The target is CopC, a copper resistance protein from Hyphomicrobiales bacteria, and the binder is a nanobody.

Target sequence: MLRVFSVMVGASLLVSTALAHSSKEGTMPEDGAVLEVAPAEISILFDEAATLTRVALTHSHGDVSDETRLDAPRDATDAATLEAPDLGPGTYTVDWRALSSDGHPVNGSFSYTVTGD

Starting nanobody: QVQLVETGGGLVQPGGSLKLSCAASGSISSFYRVGWYRQAPGKQRELVATMKSDGSTNSEDSVKGRFTISRDNAKNTVYLQMNSLKPEDTAVYYCNAIYLGPSLIRYWGQGTQVTVSS

Computed backbone of the complex, before any changes:
């Protein structure tokens, strides 16, 4: 019974949020990227113009984890680029929130790993 | 350096049609996204329609069902088919491309004027 319900949504009960179109089309670095050097900038592309309202970067290395709020452009844009700190080796997780041009809140996350060689 | 050149603008009556073309000096298949923007006098430039490299498209609500973005990779050309034109569609139309390499690079054309008037 429950399994059939999940299958009828196309094994996508976990993707029912696909109907609420993600406004994020892509990121730079790509989600899951592995880099030798921390990038000086990160970018978030939207499928329609949006205004970033919060961007938080979490850096994790070993047992240590720190969160930093990044300065985001105030203008609505379909491609936002932010300065990003070099915090050394580890995993950088970026959590963001935005308002789409029609006023709906949207959010997303991506990560990249810096090896630090 | 990539150059984008728009053509196909002009004067058209309400209800008419135009097809805009954007010729790229480089391969359009290497862009993450191509698109069309417009800017009416005294207004900010606004997104009209986009197409990602996988062929998926998006367009602003006011043009849905009337405007269609397409491309021809062999000709390195992006198109905007505009039907059922209204005076409100009067603007300079700009071709845009986004390349995702080591950084995000955005390219703009010079624009082509579309005027919808009786």
């Amino acid at each position: 019974m429950l399994r059939v319900f999940s299958v009828m949504v196309g094994a996508s009960l976990l993707v029912s949020t696909a109907l609420a179109h993600s406004s994020k089309e892509g990121t730079m670095p790509e989600d899951g990227a592995v880099l030798e050097v921390a990038p000086a900038e990160i970018s978030i592309l939207f499928d329609e113009a949006a205004t970033l309202t919060r961007v938080a970067l979490t850096h994790s290395h070993g047992d240590v984890s720190d969160e930093t709020r990044l300065d985001a452009p105030r203008d609505a844009t379909d491609a936002a680029t932010l300065e990003a700190p070099d915090l050394g080796p580890g995993t950088y997780t970026v959590d963001w929130r935005a308002l789409s041009s029609d006023g709906h809140p949207v959010n997303g996350s991506f990560s990249y790993t810096v090896t630090g060689d | 350096q990539v150059q984008l050149v728009e053509t196909g603008g002009g004067l058209v009556q309400p209800g008419g049609s135009l097809k805009l073309s954007c010729a790229a000096s480089g391969s359009i298949s290497s862009f993450y996204r191509v698109g069309w923007y417009r800017q009416a006098p005294g207004k900010q430039r606004e997104l009209v329609a986009t197409m990602k490299s996988d062929g998926s498209t998006n367009s602003e609500d006011s043009v849905k069902g009337r405007f269609t973005i397409s491309r021809d990779n062999a000709k390195n050309t992006v198109y905007l088919q505009m039907n059922s034109l209204k005076p409100e569609d009067t603007a300079v139309y700009y071709c845009n491309a986004i390349y995702l390499g080591p950084s995000l690079i955005r390219y703009w054309g010079q624009g082509t004027q579309v005027t919808v008037s009786s």

The site combines a strand bearing the target's Ser43 and Leu45 with loops carrying Met28 and the acidic Glu25, Asp47 and Asp78. Numbering runs sequentially along each chain, without an antibody scheme. All structures and binding effects here are computed estimates that experiments would have to confirm.

Every swap is made in the nanobody, on the incumbent, meaning the best design so far.

## Trial 1: CDR3

Q: What happens on changing leucine 104 to serine?

A: Predicted binding is weaker. Leu104 lies against the target's Ser43 and Leu45, and with serine the nanobody finds no reliable placement. The small polar side chain probably gives up packing that this design depends on. The starting design remains the incumbent.

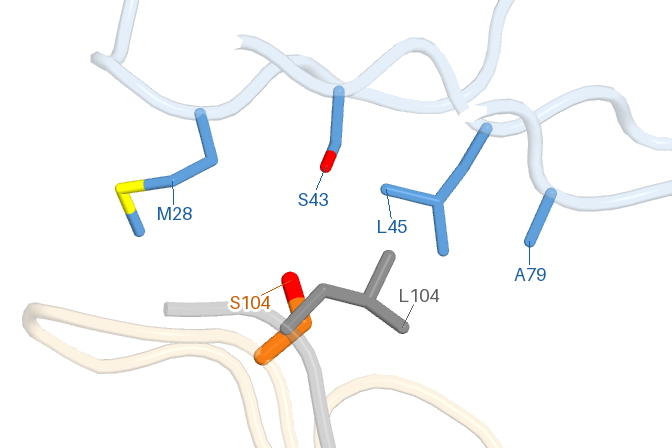
Leucine 104 to serine, overlaid on the earlier pose near the target's Ser43 and Leu45, with the old side chain gray, the new one orange and target residues blue. These views use one predicted model apiece and draw its polar contacts as dashes; the description keeps to bonds found in a majority of the models.

## Trial 2: CDR2 and CDR3

Q: What about serine 53 to arginine, asparagine 58 to tyrosine and leucine 104 to serine together?

A: The modelled interaction gets weaker. Ser53 has no lasting contact to lose, but Asn58 hydrogen-bonds to the backbone of the target's Asp47. The variant's position is uncertain, so all that can be said is that the CDR2 swaps do not rescue Ser104. None is kept.

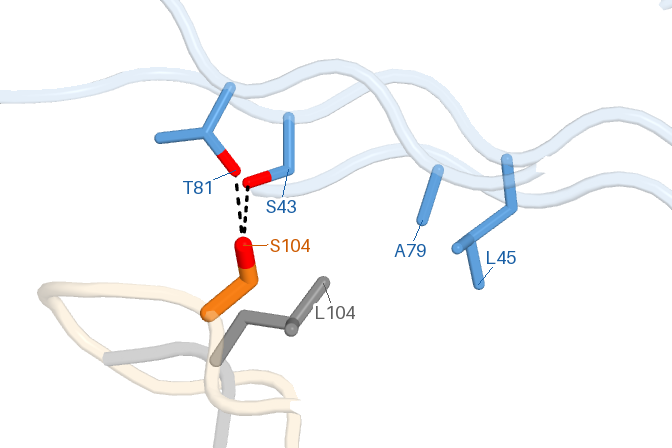
Leucine 104 to serine, with the target's Ser43, Leu45, Ala79 and Thr81.

## Trial 3: CDR3

Q: How does isoleucine 98 to phenylalanine fare?

A: The predicted effect is negative, and the swap is dropped. Ile98 rests on the target's Leu45. Phenylalanine is also hydrophobic, but larger and flatter, and it yields no dependable pose. The ring may not fit among its present neighbours.

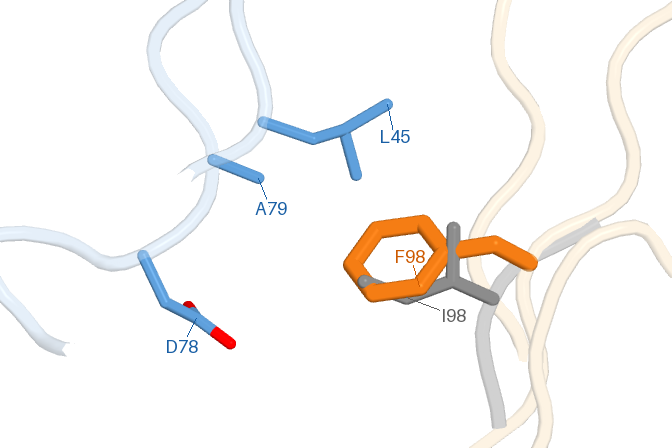
Isoleucine 98 to phenylalanine beside the target's Leu45, Asp78 and Ala79.

## Trial 4: CDR2

Q: What comes of threonine 50 to asparagine with asparagine 58 to tyrosine?

A: The modelled interface improves, making this the incumbent. Thr50 has no steady partner, whereas Asn50 hydrogen-bonds to the target's Asp78, a natural match of amide and carboxylate. Tyr58 trades the backbone bond at the target's Asp47 for packing against Glu48.

The nanobody's Arg33 and Tyr37 also gain bonds to the Asp78 backbone, and its Leu47 meets the target's Ala49. Its Tyr32 loses a bond to the target's Glu25 backbone, and its Ile98 slips off Leu45. Neither swap can be credited alone.

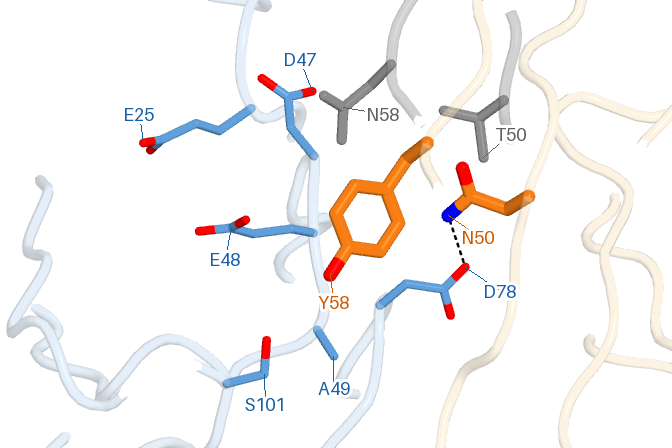
Threonine 50 to asparagine and asparagine 58 to tyrosine, with the target's Asp47, Glu48, Ala49 and Asp78.

## Trial 5: CDR2 and CDR3

Q: What follows from tyrosine 58 to lysine, isoleucine 98 to arginine and leucine 100 to tryptophan?

A: Predicted binding is much weaker, and the incumbent stays. Tyr58's packing on the target's Glu48 is given up, while Ile98 and Leu100 have only glancing contacts to lose. No trustworthy pose emerges. Added positive charge might seem suited to an acidic site, but it is not enough in this combination.

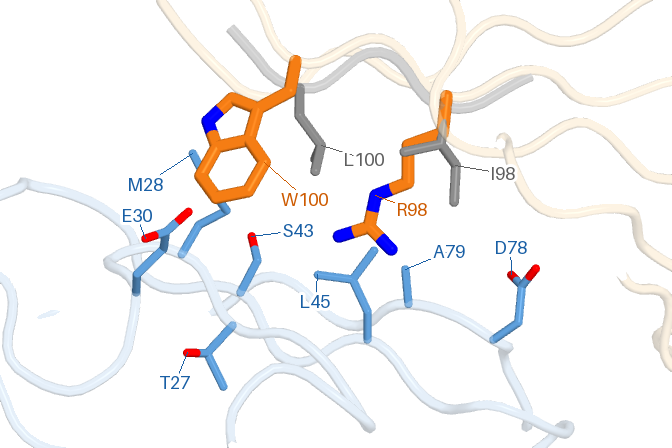
Isoleucine 98 to arginine and leucine 100 to tryptophan, overlaid on the earlier pose near the target's Met28, Leu45 and Asp78.

## Trial 6: CDR3

Q: What does leucine 104 to serine do on the current incumbent?

A: The modelled interaction gets far weaker, so leucine is retained. It still covers the target's Ser43 and Leu45, and without it the docking is unresolved. With the nanobody's Ile98 now off Leu45, this packing may matter all the more.

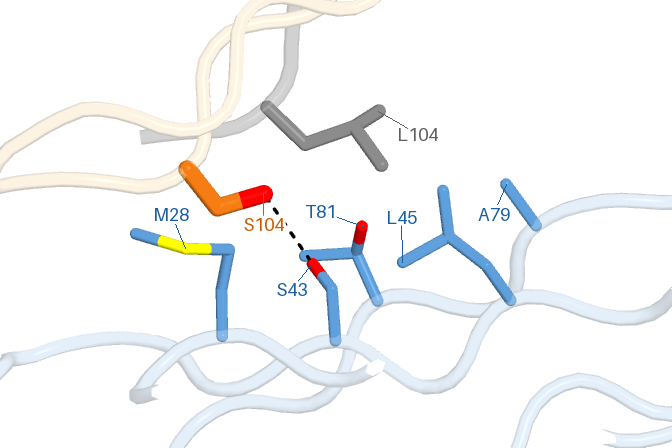
Leucine 104 to serine near the target's Met28, Ser43 and Leu45.

## Trial 7: CDR2 and CDR3

Q: How do asparagine 50 to threonine, leucine 100 to phenylalanine and proline 102 to tyrosine play out?

A: The modelled interface deteriorates sharply, and all are discarded. Restoring threonine removes Asn50's bond to the target's Asp78, while rings replace residues that only graze its Met28. With no settled pose, the lost bond and the added bulk are both plausible causes.

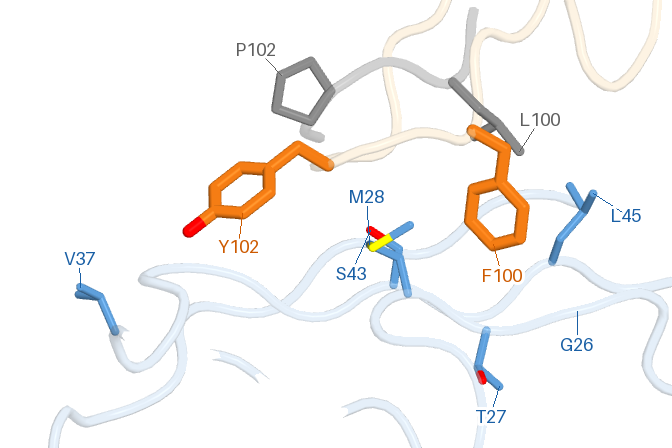
Leucine 100 to phenylalanine and proline 102 to tyrosine, with the target's Thr27, Met28 and Leu45.

## Trial 8: CDR1

Q: What is the effect of arginine 33 to asparagine?

A: The predicted effect is strongly negative. Arg33 forms a salt bridge with the target's Asp78 and hydrogen-bonds to the backbone of Phe46 and Asp78. Short, neutral asparagine probably cannot span these partners, and the variant has no convincing placement. Arginine stays.

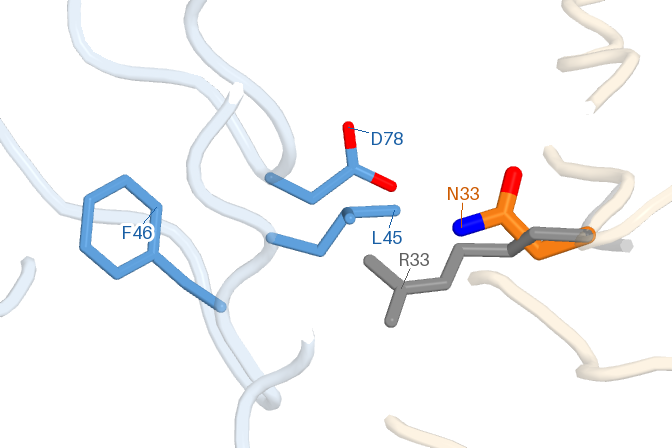
Arginine 33 to asparagine, overlaid on the earlier pose by the target's Leu45, Phe46 and Asp78.

## Trial 9: CDR3

Q: Where does proline 102 to leucine lead?

A: Predicted binding is about the same. Both residues merely brush the target's Met28, suggesting that this position lies at the rim and does not need proline's rigidity. The incumbent is unchanged.

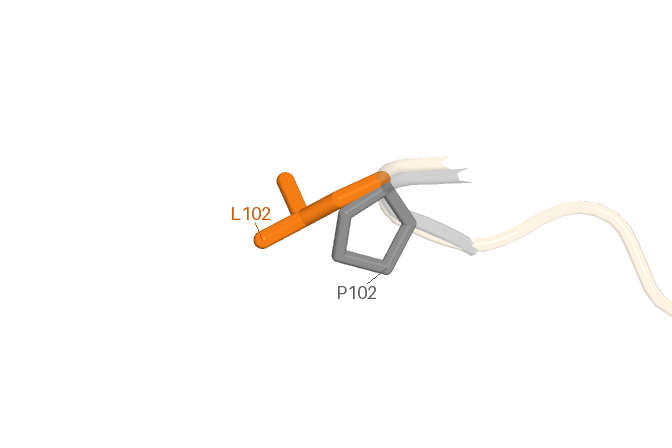
Proline 102 to leucine, with no target residue near enough to draw.

## Trial 10: CDR1 and CDR3

Q: What results from tyrosine 32 to asparagine, isoleucine 98 to phenylalanine and proline 102 to leucine?

A: The modelled interaction gets stronger, and all three enter the incumbent. Asn32 gives up tyrosine's packing on the target's Leu45, but Phe98 settles against Leu45 and Ala79, a hydrophobic surface suited to a ring. Leu102 still just skims the target's Met28.

The nanobody's Leu100 moves onto Leu45 as its Leu104 leaves, and its Arg33 loses the Asp78 salt bridge. Phe98 was unfavorable in trial 3, so the smaller residue at 32 may make room for it, though CDR2 has also changed since then.

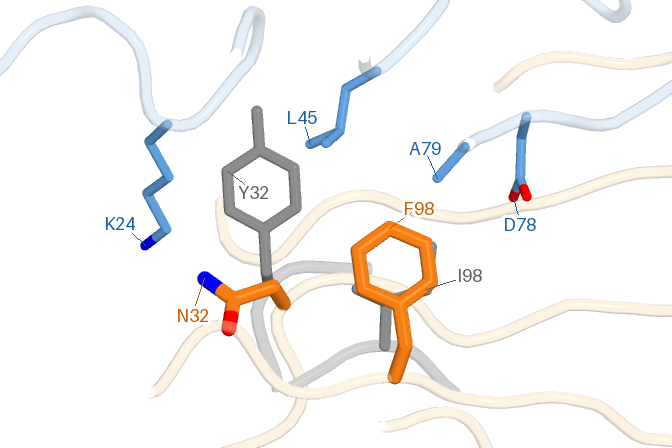
Tyrosine 32 to asparagine and isoleucine 98 to phenylalanine around the target's Leu45, Asp78 and Ala79.

## Trial 11: CDR3

Q: What happens with leucine 104 to serine plus arginine 106 to isoleucine?

A: Predicted binding is far weaker, and neither swap is kept. Leu104 now packs only on the target's Ser43, while Arg106 makes a salt bridge with Asp78 and a bond to the Ala79 backbone. Isoleucine's side chain can form neither, and no clear pose remains.

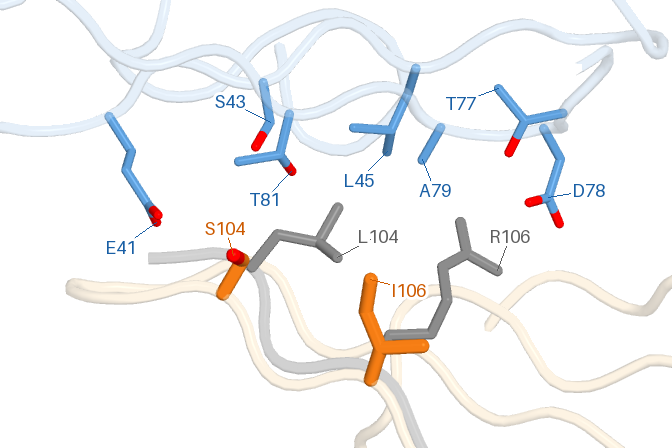
Leucine 104 to serine and arginine 106 to isoleucine, overlaid on the earlier pose near the target's Ser43, Asp78 and Ala79.

## Trial 12: CDR1 and CDR3

Q: And arginine 33 to asparagine, leucine 100 to arginine and leucine 104 to tyrosine?

A: The modelled interface deteriorates badly, leaving the incumbent in place. The set removes Arg33's bonds to the target backbone, puts a charge where Leu100 meets the target's hydrophobic Met28 and Leu45, and adds bulk by its Ser43. The complex cannot be placed reliably, though trial 8 suggests Asn33 could suffice to explain this.

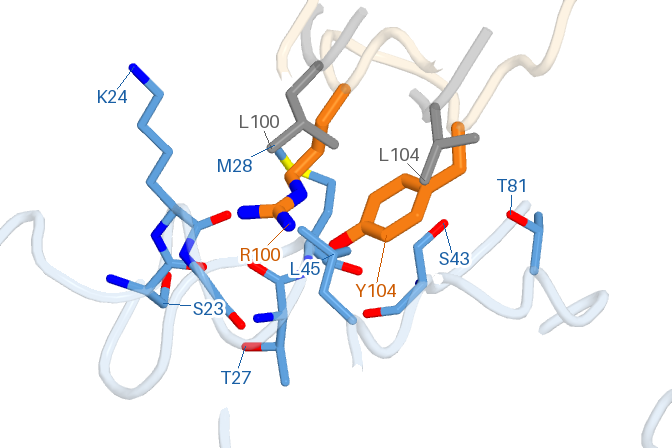
Leucine 100 to arginine and leucine 104 to tyrosine, overlaid on the earlier pose near the target's Met28, Ser43 and Leu45.

## Trial 13: CDR3

Q: What does leucine 102 to isoleucine do?

A: The modelled interaction is essentially unchanged, and leucine stays. Either isomer makes only faint contact with the target's Met28, so branching seems to matter little here.

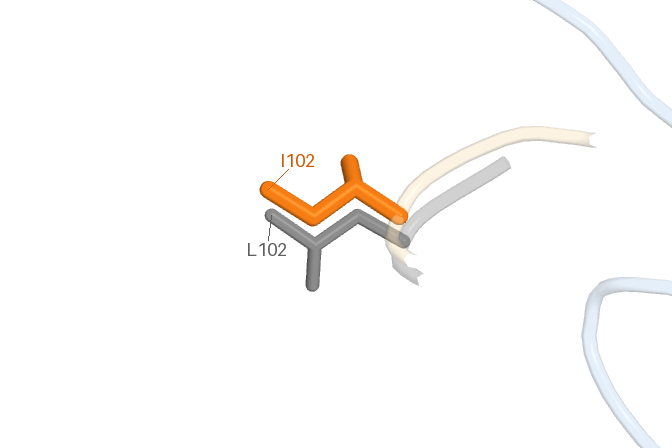
Leucine 102 to isoleucine, with no target residue within drawing range.

## Trial 14: CDR1

Q: How does arginine 33 to glutamine turn out?

A: The predicted effect is negative, so the swap is set aside. Arginine's bonds to the backbone of the target's Phe46 and Asp78 disappear, and glutamine hardly reaches Asp78. As with asparagine, an amide seems a poor substitute for arginine's long, charged hydrogen-bond donor.

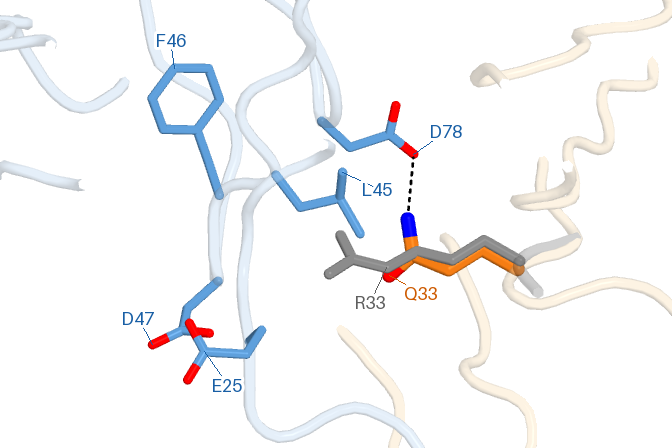
Arginine 33 to glutamine among the target's Glu25, Phe46 and Asp78.

## Trial 15: CDR2 and CDR3

Q: What about lysine 52 to arginine, leucine 102 to tyrosine and leucine 104 to threonine?

A: The modelled interaction gets much weaker, and the incumbent holds. Lys52's salt bridge with the target's Asp47 gives way to packing and a backbone bond. Tyr102 only grazes the target's Met28 and Leu35, and Thr104 replaces packing on Ser43 with loose contacts around it. Either loss could contribute.

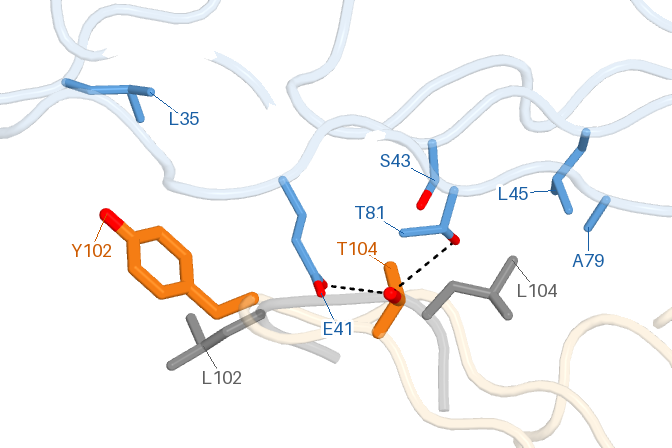
Leucine 102 to tyrosine and leucine 104 to threonine, with the target's Leu35, Glu41, Ser43 and Thr81.

## Trial 16: CDR3

Q: What does leucine 104 to serine do by itself in this background?

A: Predicted binding is stronger, and the variant becomes the incumbent. In place of packing, Ser104 hydrogen-bonds to the target's Ser43 and, through a backbone bond, to Glu41. The nanobody's Asn32 and Arg33 gain packing on the target's Leu45, and Arg33 forms a salt bridge with Glu25. The nanobody's Leu47 leaves Asp78, and its Asp61 no longer sits near the like-charged Asp102 of the target.

Why the reversal from trials 1 and 6? Phe98 and Leu100 now cover Leu45, which probably frees position 104 for a polar role. Trial 11 differs from this design only by Ile106, which points to Arg106 as the costly loss there.

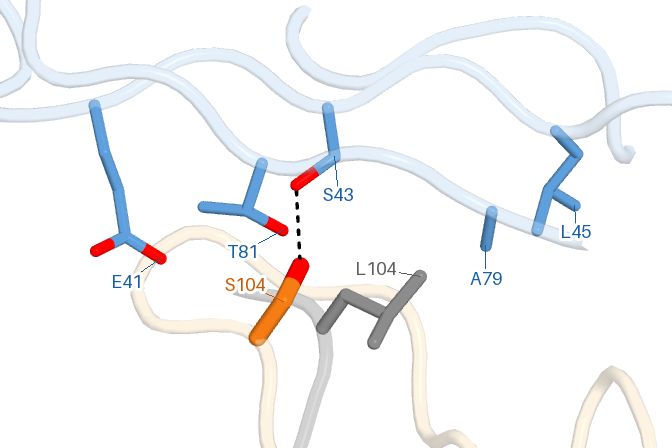
Leucine 104 to serine beside the target's Glu41, Ser43 and Leu45.

## Trial 17: CDR1

Q: What comes of asparagine 32 to glutamine with arginine 33 to glutamate?

A: The predicted effect is heavily negative, and both are dropped. Asn32 and Arg33 lie against the target's Leu45, and the variant has no credible pose. Glutamate puts a negative charge near the target's Glu25 and Asp78, so repulsion is likely, although Gln32 may share the blame.

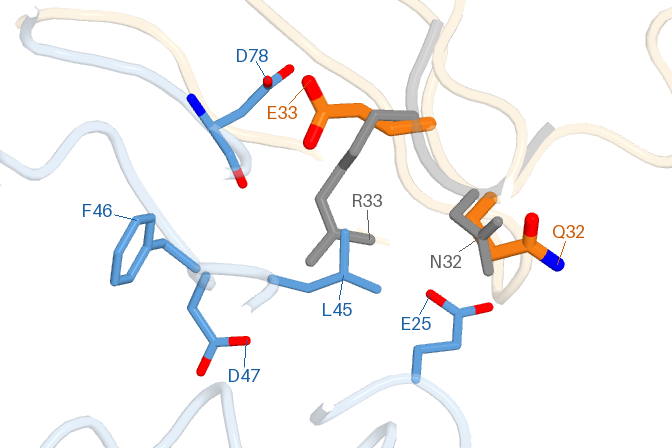
Asparagine 32 to glutamine and arginine 33 to glutamate, overlaid on the earlier pose near the target's Glu25, Leu45 and Asp78.

## Trial 18: CDR1

Q: What happens on returning asparagine 32 to tyrosine?

A: The modelled interface deteriorates greatly, so asparagine stays. Asn32 packs on the target's Leu45, and restoring the original ring leaves the docking uncertain. Tyrosine is accommodated alongside Ile98 but may crowd Phe98, an inference that also fits trials 3 and 10.

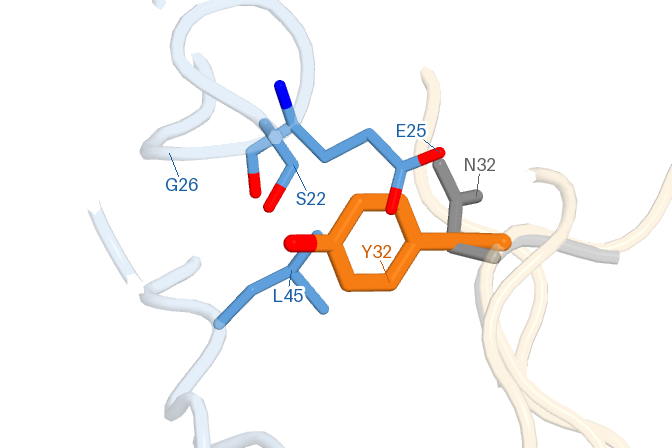
Asparagine 32 to tyrosine, overlaid on the earlier pose by the target's Glu25, Gly26 and Leu45.

## What the target wants

The best design comes from trial 16 and carries Asn32, Asn50, Tyr58, Phe98, Leu102 and Ser104. Its interface is confidently modelled, and its predicted binding is far stronger than at the start.

Final nanobody: QVQLVETGGGLVQPGGSLKLSCAASGSISSFNRVGWYRQAPGKQRELVANMKSDGSTYSEDSVKGRFTISRDNAKNTVYLQMNSLKPEDTAVYYCNAFYLGLSSIRYWGQGTQVTVSS

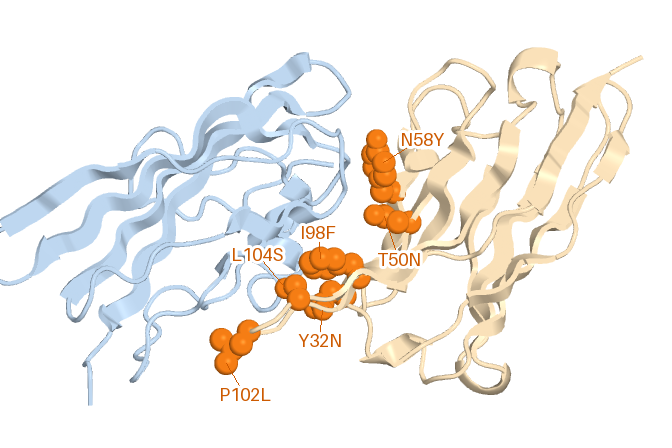
The final complex, with the target pale blue, the nanobody pale orange and side chains that differ from the start as orange spheres.

The predictions favor a hydrophobic centre bordered by hydrogen-bond donors and positive charges. The nanobody's Phe98 and Leu100 cover the target's Leu45, extending to Ala79 and Met28 respectively, with compact Asn32 alongside. Around the target's acidic loops, Arg33 pairs with Glu25, Lys52 with Asp47 and Arg106 with Asp78, which also accepts bonds from Tyr37 and Asn50. At the edge, the nanobody's Tyr58 lies on the target's Glu48 and Ala49 and bonds to Ser101.

Binder position 102 tolerates proline, leucine or isoleucine, while serine at 104 is favored only in the design where other residues cover Leu45. The predictions argue against shortening Arg33 or reversing its charge, making position 106 hydrophobic, and combining Tyr32 with Phe98.